Antibody Fv design against dTDP-4-dehydrorhamnose 3,5-epimerase

The target is dTDP-4-dehydrorhamnose 3,5-epimerase, a rhamnose biosynthesis enzyme, from a bacterium of the PVC group. Its site consists mostly of loops, with a few residues from nearby strands.

Target sequence: MNIDGVKVKELKVIPDERGKLFEILRRDDEMFTGFGQAYITTCKPGVIKAWHHHKHQTDNFCPLNGKTQVGLYDAREDSPTCGTSMSLEVDPAAQPILIQIPPGVLHGMTPLEDSEVMLLNIPTNTYNYDSPDEFREPFDKFPDFEWKTPVGLTPVQG

Starting Fv: VH: EVQLVESGGGLVQPGGSLKLSCAASGFTSSDSSANWVRQAPGKGLEWVARIQSKTYNYDTYYADSVKDRFTISRDDSKNTAYLQMNNLKTEDTAVYYCARGDGGIFPILEYWGQGTLVTVSS VL: QTVVTQEPSLTVSPGGTVTLTCGSSTGAVTRKNRANWVQQKPGQAPRGLIGSPNNRASGTPARFSGSLLGGKAALTLSGVQPEDEAEYYCLLRYGNYYVFGGGTKLTVL

A model of the two together, with the target as the first chain:
């Protein structure tokens, strides 16, 4: 079940003898809604970086390295899909994807294997250090949503 | 501090009209629905009408009991919601509450005003 | 005609545990119904307590918890206090419309 306004784009990979290239987000893409900054975050196995949401910012998540679970939960009161969750299991080595997450959609990420992962975010806004547009809930807030922590690890709030 | 203050209630004859106002202050976001909820004397709560935020084009929804007689509206520049009540009936007699959330994952009707009494009587 | 059903009344001793339920005439209550719990004490305006799943409003004591249980929404009070004596309304969302239950009068004796 898709959350209203969440967009998932499979990125075109152009391989050659030296390696591969894929574009992530272009200003002339239909899904482009603005650029604030780009940053990389990493996450150690067993750590769950969830749940985060923004009142104004749109996120563009691109897992870059390591198999990653991206979790989404629609908490927007007026959304036709309010109360819907999504679990996206991404293997960037097999198929990189871009996930666009509108304001009010709770989101998070965790490694699917016993290795640290790397994720690029291209949000529409810069980070305001004095008054951040970032709000948090415990990773286990929704008992019917499963974070797929690798066997043998205990989940830890990130 | 979040506040909702209703006004415009009073005594009206059947078939008459009233317009209620709900002034809001202290909210951190305008991206939530505004709702009217009523409570007839000695009875439970009844949802009456909802107006969505600008993001959802201010779409409106009504309980069947008031559809085509009541019109909800809002003016975000004044932080005020309205309920225009036409062709009033004795069964519309109630305390009318304004209620809304601050959006997101909080209760839909987290914040309530103190209510305004509407009495429809000959 | 959609009907939301609550127990008309329940009694609990101070310090006890009670669970209020909220059923739908249309079938099982799910997360899409966004069950909300509203408290009203005599002579007072209502106040929101909990949004589905278990999101407490500011000022809601930790002894209140919300859940989905057996195809119904549930409000559980653990360690009930005398001040919890009130009427409790369940509110369910159906698409863009809302329906209140009839309310549960909780008596603390």
């Amino acid at each position: 079940m898709n959350i209203d306004g969440v967009k998932v784009k499979e990125l075109k990979v152009i391989p050659d003898e030296r390696g591969k290239l894929f574009e992530i987000l272009r200003r002339d893409d239909e899904m482009f809604t603005g650029f604030g900054q780009a940053y990389i975050t990493t996450c150690k196995p067993g750590v769950i970086k969830a749940w985060h949401h923004h009142k104004h910012q749109t996120d563009n998540f691109c897992p870059l390295n390591g198999k990653t679970q991206v979790g989404l939960y629609d908490a927007r009161e007026d959304s036709p899909t309010c109360g819907t969750s999504m679990s996206l299991e991404v293997d960037p080595a097999a198929q990189p994807i871009l996930i666009q997450i509108p304001p009010g959609v709770l989101h998070g990420m965790t490694p699917l294997e016993d290795s640290e992962v790397m994720l690029l975010n291209i949000p529409t806004n810069t980070y305001n250090y004095d008054s951040p547009d970032e709000f948090r809930e415990p990773f286990d807030k929704f008992p019917d949503f499963e974070w797929k922590t690798p066997v043998g690890l205990t989940p830890v709030q990130g | 501090e979040v506040q909702l203050v209703e006004s415009g209630g009073g005594l009206v004859q059947p078939g008459g009209s009233l317009k209620l106002s709900c002034a809001a202050s202290g909210f951190t976001s305008s991206d939530s629905s505004a709702n009217w909820v009523r409570q007839a004397p000695g009875k439970g709560l009844e949802w009456v009408a909802r107006i969505q935020s600008k993001t959802y084009n201010y779409d409106t929804y009504y309980a069947d009991s008031v559809k085509d007689r009541f019109t909800i509206s809002r003016d975000d520049s004044k932080n005020t919601a309205y309920l225009q009540m036409n062709n009033l009936k004795t069964e519309d007699t109630a305390v009318y509450y304004c209620a809304r959330g601050d959006g997101g994952i909080f209760p839909i009707l987290e914040y309530w005003g103190q209510g305004t009494l509407v009495t429809v009587s000959s | 005609q959609t009907v939301v059903t609550q127990e008309p009344s329940l009694t609990v001793s101070p310090g006890g545990t009670v669970t209020l339920t909220c059923g739908s005439s249309t079938g099982a209550v799910t997360r899409k119904n966004r069950a909300n719990w509203v408290q009203q004490k005599p002579g007072q305006a209502p106040r929101g307590l909990i949004g589905s799943p278990n999101n407490r409003a500011s000022g809601t004591p930790a002894r209140f918890s919300g859940s989905l249980l057996g195809g119904k929404a549930a409000l559980t009070l653990s360690g009930v206090q005398p001040e919890d004596e009130a009427e409790y309304y369940c509110l369910l969302r159906y698409g863009n419309y809302y329906v209140f239950g009839g309310g549960t009068k909780l008596t603390v004796l």

HC and LC denote the antibody's heavy and light chains, each numbered sequentially. All structures and binding effects are model predictions, and experiments could show something different.

In the starting design, the first reference, HC Ser33, Arg50, Gln52, Ser53 and Tyr56 surround target Asp78, while LC Arg93 hydrogen bonds to the same loop. Other LC residues reach target Tyr73, Cys82 and the stretch from Lys141 to Asp144.

The first mutant, HC S33D with HC Y56A, is a far poorer predicted binder. In the reference, HC Ser33 hydrogen bonds to target Asp78, and HC Tyr56 lies against target Asp78 and Ser79. The mutant cannot be placed reliably, but adding an acid beside an acid and removing the ring are both plausible costs.

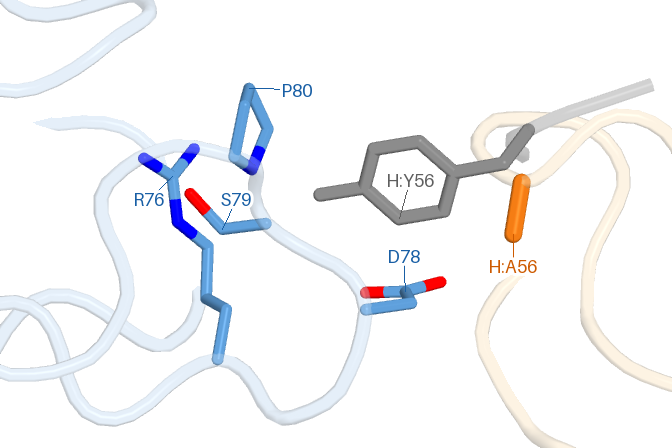
HC Y56A beside target Asp78, Ser79 and Pro80, with the old side chain gray, the new one orange and target residues blue. Only one of the repeated predictions is pictured each time, with dashes for its possible hydrogen bonds; the text goes by what most predictions agree on, which may be fewer bonds.

HC I105V with HC I108K has a roughly neutral predicted effect and is not kept. HC Ile105 contacts target Ala75 and Glu137, whereas the smaller valine meets target His53, Ala75 and Gly104. HC Lys108 gives up the isoleucine's contact with target Glu77 and forms no lasting salt bridge.

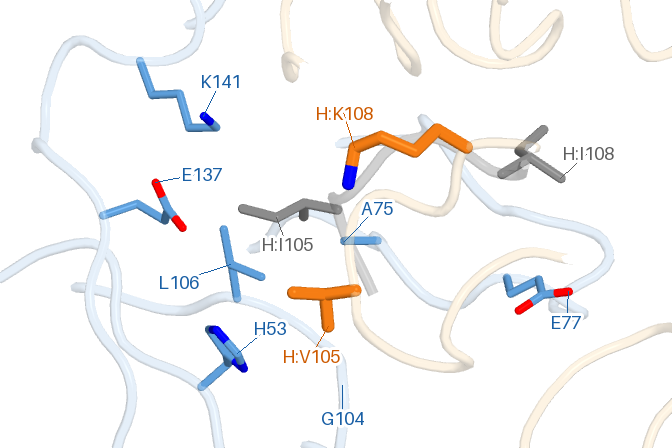
HC I105V and I108K with target His53, Ala75, Glu77 and Glu137.

HC R50Q with LC R93L is expected to hurt. The mutations remove the HC arginine that pairs with target Asp78 and the LC arginine that bonds to the backbone of target Glu77 and Ser79. No dependable structure results, though losing positive charge around an acidic loop is a likely cause.

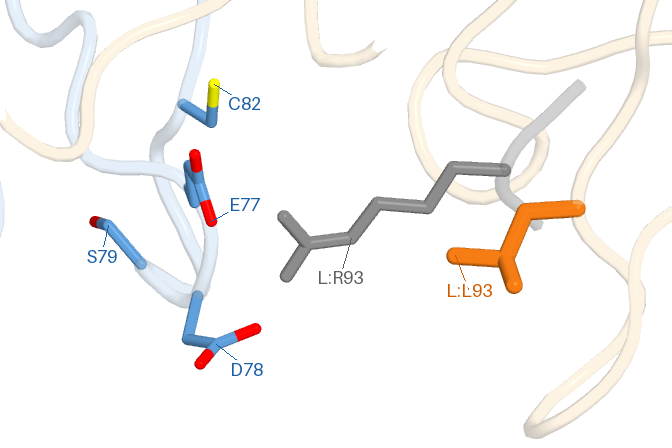
LC R93L near target Glu77, Ser79 and Cys82.

Combining HC G101P, HC P107F and LC R31T has a positive predicted effect, and this mutant becomes the reference. Neither HC position had a steady contact; now Phe107 rests on target Glu77 and Pro101 grazes it. LC Thr31 gives up the arginine's salt bridge to target Asp144 and bond to Ser85, but hydrogen bonds to target Tyr73 and Asp144 through its backbone and to Asp144 through its hydroxyl. Any of the three could contribute.

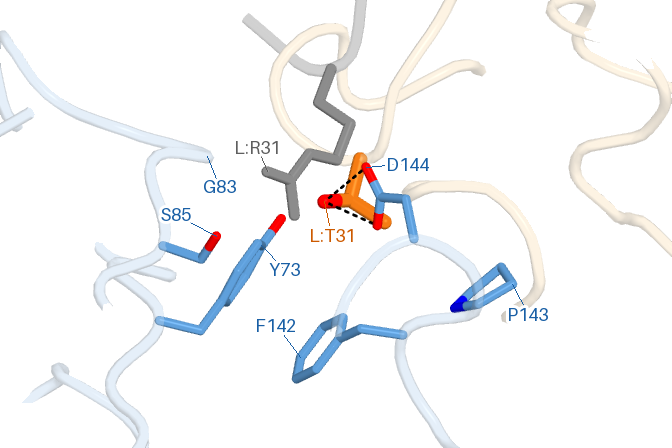
LC R31T among target Tyr73, Ser85, Phe142 and Asp144.

With LC T30V and T31I, the modelled interaction gets much weaker. LC Thr30 only brushes target Asp144, while Thr31 hydrogen bonds to it. Isoleucine lacks the hydroxyl for that side-chain bond, which may matter, although the mutant's placement is too uncertain to tell.

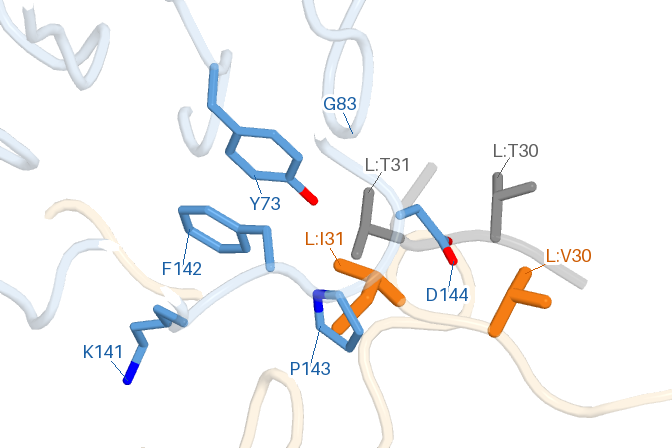
LC T30V and T31I near target Tyr73 and Asp144.

HC T55K with LC R34V is predicted to stabilize the complex, and both mutations join the reference. HC position 55 makes no steady contact before or after. LC Val34 drops the arginine's hydrogen bonds to target Tyr73 and Ala75 but stays against Cys82. Meanwhile HC Phe106 gains contact with target Ala75, suggesting that the smaller residue makes room for it.

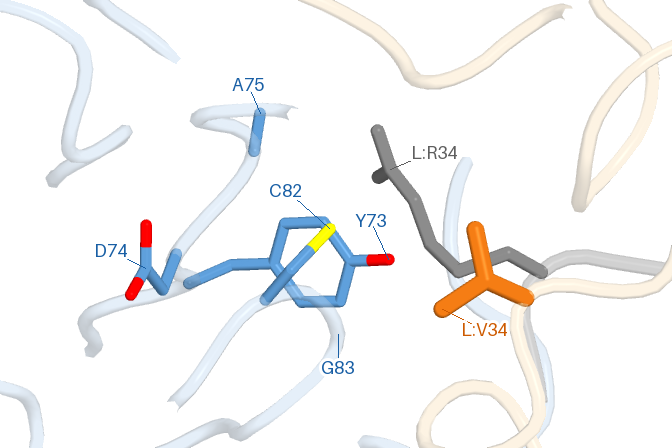
LC R34V beside target Tyr73, Ala75 and Cys82.

The predicted effect of HC S33D with HC G103T is negative. HC Ser33 only skims target Asp78 in this reference, whereas Asp33 presses against both Glu77 and Asp78, probably repelling them. HC Arg50 and Ser53 lose their bonds to target Asp78, and HC Thr103 trades the glycine's backbone bond to target Glu77 for contact with target Lys55.

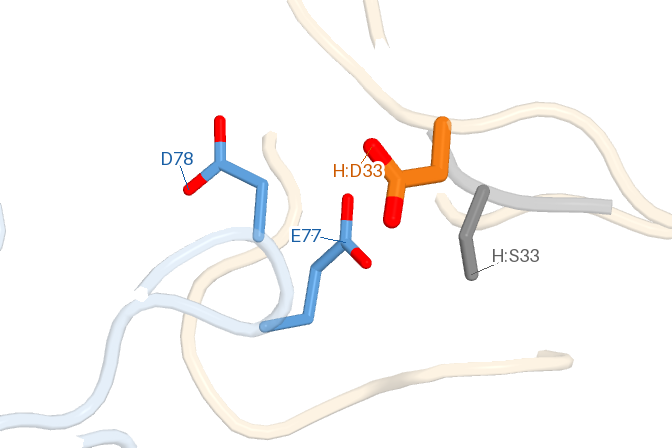
HC S33D next to target Glu77 and Asp78.

HC R50I with LC T31E is predicted to destabilize the complex severely. Isoleucine cannot keep the arginine's salt bridge to target Asp78, and glutamate puts a negative charge where threonine bonded to target Asp144. Both explanations rest on the reference, since the mutant has no reliable binding geometry.

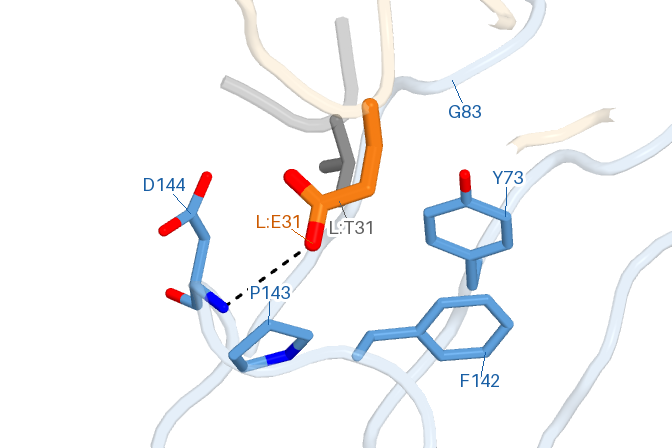
LC T31E near target Tyr73, Gly83 and Asp144.

LC P53M with LC N55Y gives a poorer predicted binder. The proline lies against target Lys141 and Phe142, but methionine finds no steady partner. The asparagine's hydrogen bond to target Lys141 becomes a glancing tyrosine contact. LC Asn54 picks up bonds to that lysine, apparently without compensating.

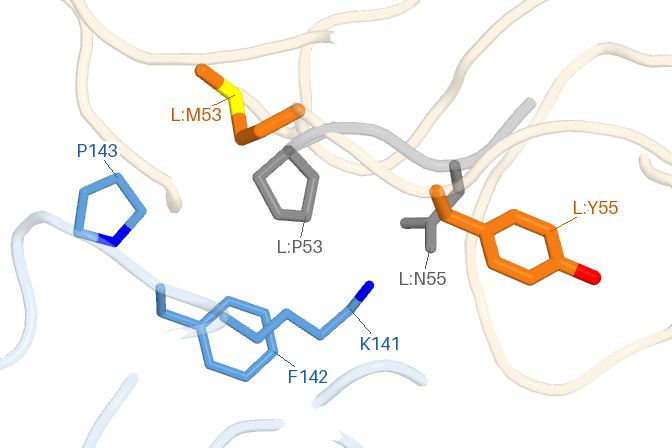
LC P53M and N55Y beside target Lys141 and Phe142.

HC F106Y with LC T31A is expected to hurt considerably. HC Tyr106 keeps most of the phenylalanine's packing, losing target Leu106 and adding a hydrogen bond to target Glu137. LC Ala31 makes only faint contacts where threonine bonded to target Gly83 and Asp144. That loss looks the likelier cause, but neither mutation is tested alone.

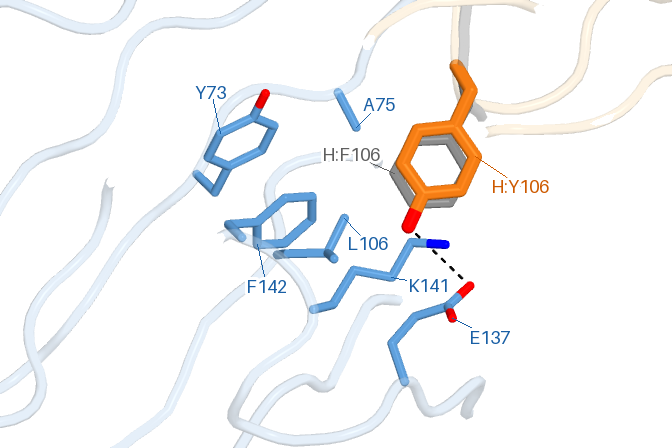
HC F106Y among target Ala75, Leu106, Glu137 and Lys141.

HC G104L, HC I105L and LC N96R together have a strongly negative predicted effect. HC Leu104 loses the glycine's backbone bond to target Glu77, and LC Arg96 loses a light contact with target Pro80. HC Leu105 still sits on target His53 and Ala75, but HC Phe106 and Phe107 both shed contacts, so the loop may be distorted.

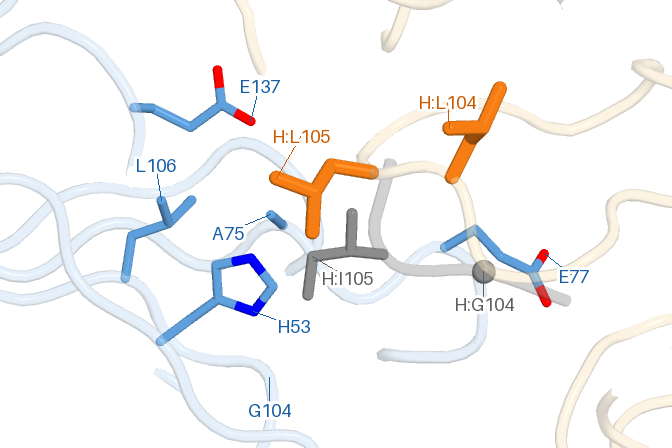
HC G104L and I105L with target His53, Ala75 and Glu77.

The modelled interaction gets far weaker with HC Q52K and LC R93W. Lysine reproduces the glutamine's contacts with target Asp78. Tryptophan, however, keeps neither the arginine's bonds to the backbone of target Glu77 and Ser79 nor its contact with Cys82, which points to the LC mutation as the probable cost.

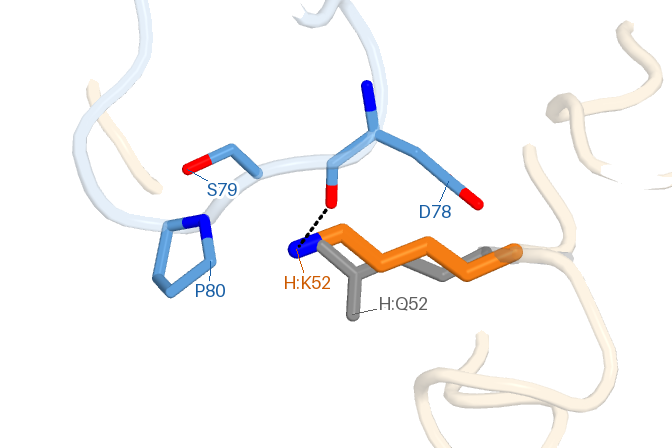
HC Q52K beside target Asp78, Ser79 and Pro80.

LC P53G with LC N55D is expected to help, and the mutant becomes the reference. LC Asp55 turns a hydrogen bond with target Lys141 into a salt bridge, despite lying near target Glu137, while Gly53 surrenders most of the proline's packing. Glycine's flexibility may let the charges pair. Elsewhere, HC Arg50 switches from the side chain of target Asp78 to its backbone.

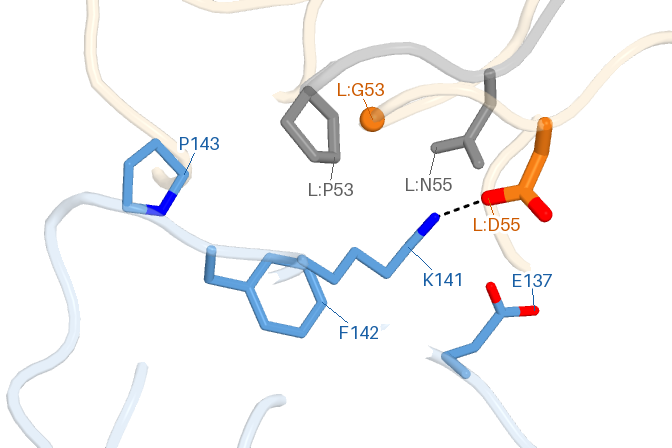
LC P53G and N55D near target Glu137, Lys141 and Phe142.

LC K32R with LC V34Q makes a much poorer predicted binder. Arginine retains the lysine's contacts with target Gly83 and Thr84, and glutamine, like valine, touches target Cys82. LC Thr31 loses its bond to target Tyr73, but other contacts are gained, leaving the size of the drop unexplained.

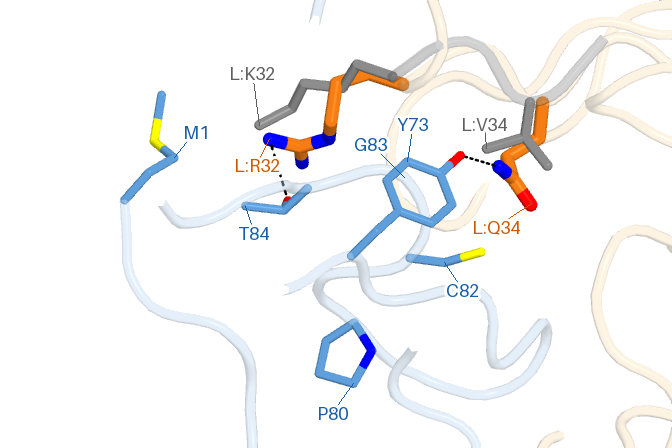
LC K32R and V34Q with target Cys82, Gly83 and Thr84.

HC Y56F, HC F106W and LC K32T are predicted to destabilize the complex greatly. They remove a hydroxyl bonded to target Asp4, enlarge a ring seated among target Ala75, Leu106, Glu137 and Lys141, and shorten a side chain bonded to target Thr84. No trustworthy structure emerges to suggest which matters most.

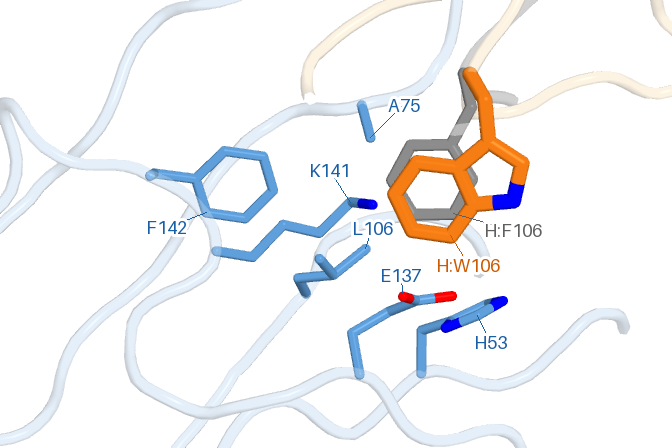
HC F106W among target Ala75, Leu106, Glu137 and Lys141.

For HC S33N, HC P101Y and LC G53D, the predicted effect is strongly negative. HC Asn33 and Tyr101 both hydrogen bond to target Glu77, but the serine's bonds to target Asp78 disappear, as do bonds from HC Arg50 and Ser53 to that loop. The larger residues may crowd it. LC Asp53 loses the glycine's faint contact with target Lys141.

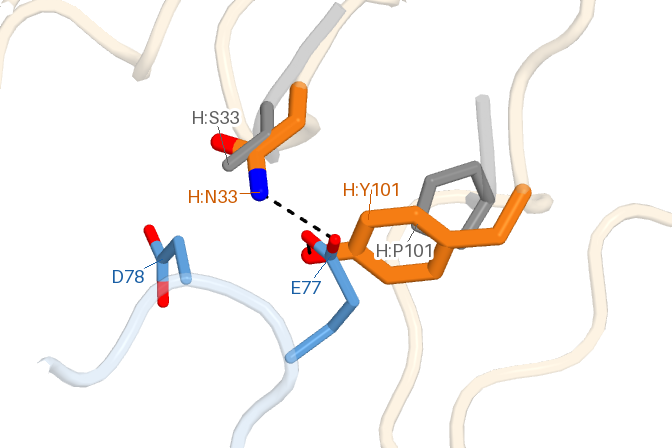
HC S33N and P101Y beside target Glu77 and Asp78.

The best design carries HC T55K, G101P and P107F with LC R31T, R34V, P53G and N55D. It is a far better predicted binder than the start, and its interface is modelled with confidence.

Final Fv: VH: EVQLVESGGGLVQPGGSLKLSCAASGFTSSDSSANWVRQAPGKGLEWVARIQSKKYNYDTYYADSVKDRFTISRDDSKNTAYLQMNNLKTEDTAVYYCARPDGGIFFILEYWGQGTLVTVSS VL: QTVVTQEPSLTVSPGGTVTLTCGSSTGAVTTKNVANWVQQKPGQAPRGLIGSGNDRASGTPARFSGSLLGGKAALTLSGVQPEDEAEYYCLLRYGNYYVFGGGTKLTVL

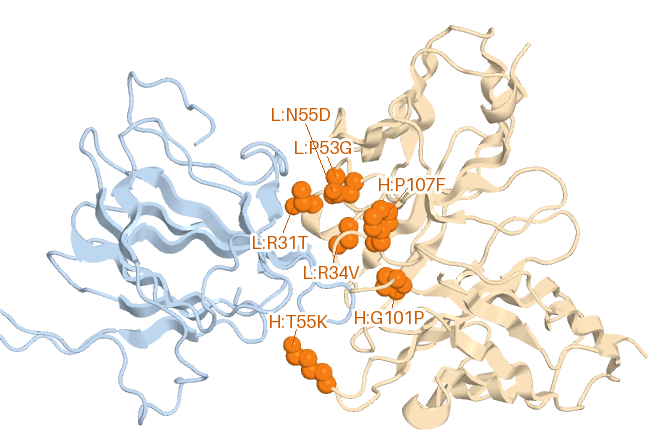
The final complex, with the target pale blue, the Fv pale orange and side chains that differ from the start as orange spheres.

The predictions favor a binder that surrounds target Glu77 to Ser79 with hydrogen bond donors: a small serine at HC 33, arginines at HC 50 and LC 93, and HC Gln52 and Ser53. HC Tyr56 and Pro101 pack alongside, and HC Gly104 supplies a backbone bond. The patch around target Ala75 appears to suit a branched aliphatic residue at HC 105 and phenylalanine at HC 106.

On the LC, the models prefer threonine at 31 for target Tyr73 and Asp144, lysine at 32 for target Thr84, a compact valine at 34 against target Cys82, and glycine at 53 with aspartate at 55 for target Lys141. They disfavor acids at HC 33 or LC 31, loss of the LC Thr31 hydroxyl or either arginine, and added bulk at HC 33, HC 104 or LC 53. Because every mutant combines mutations, these preferences for individual positions remain inferences.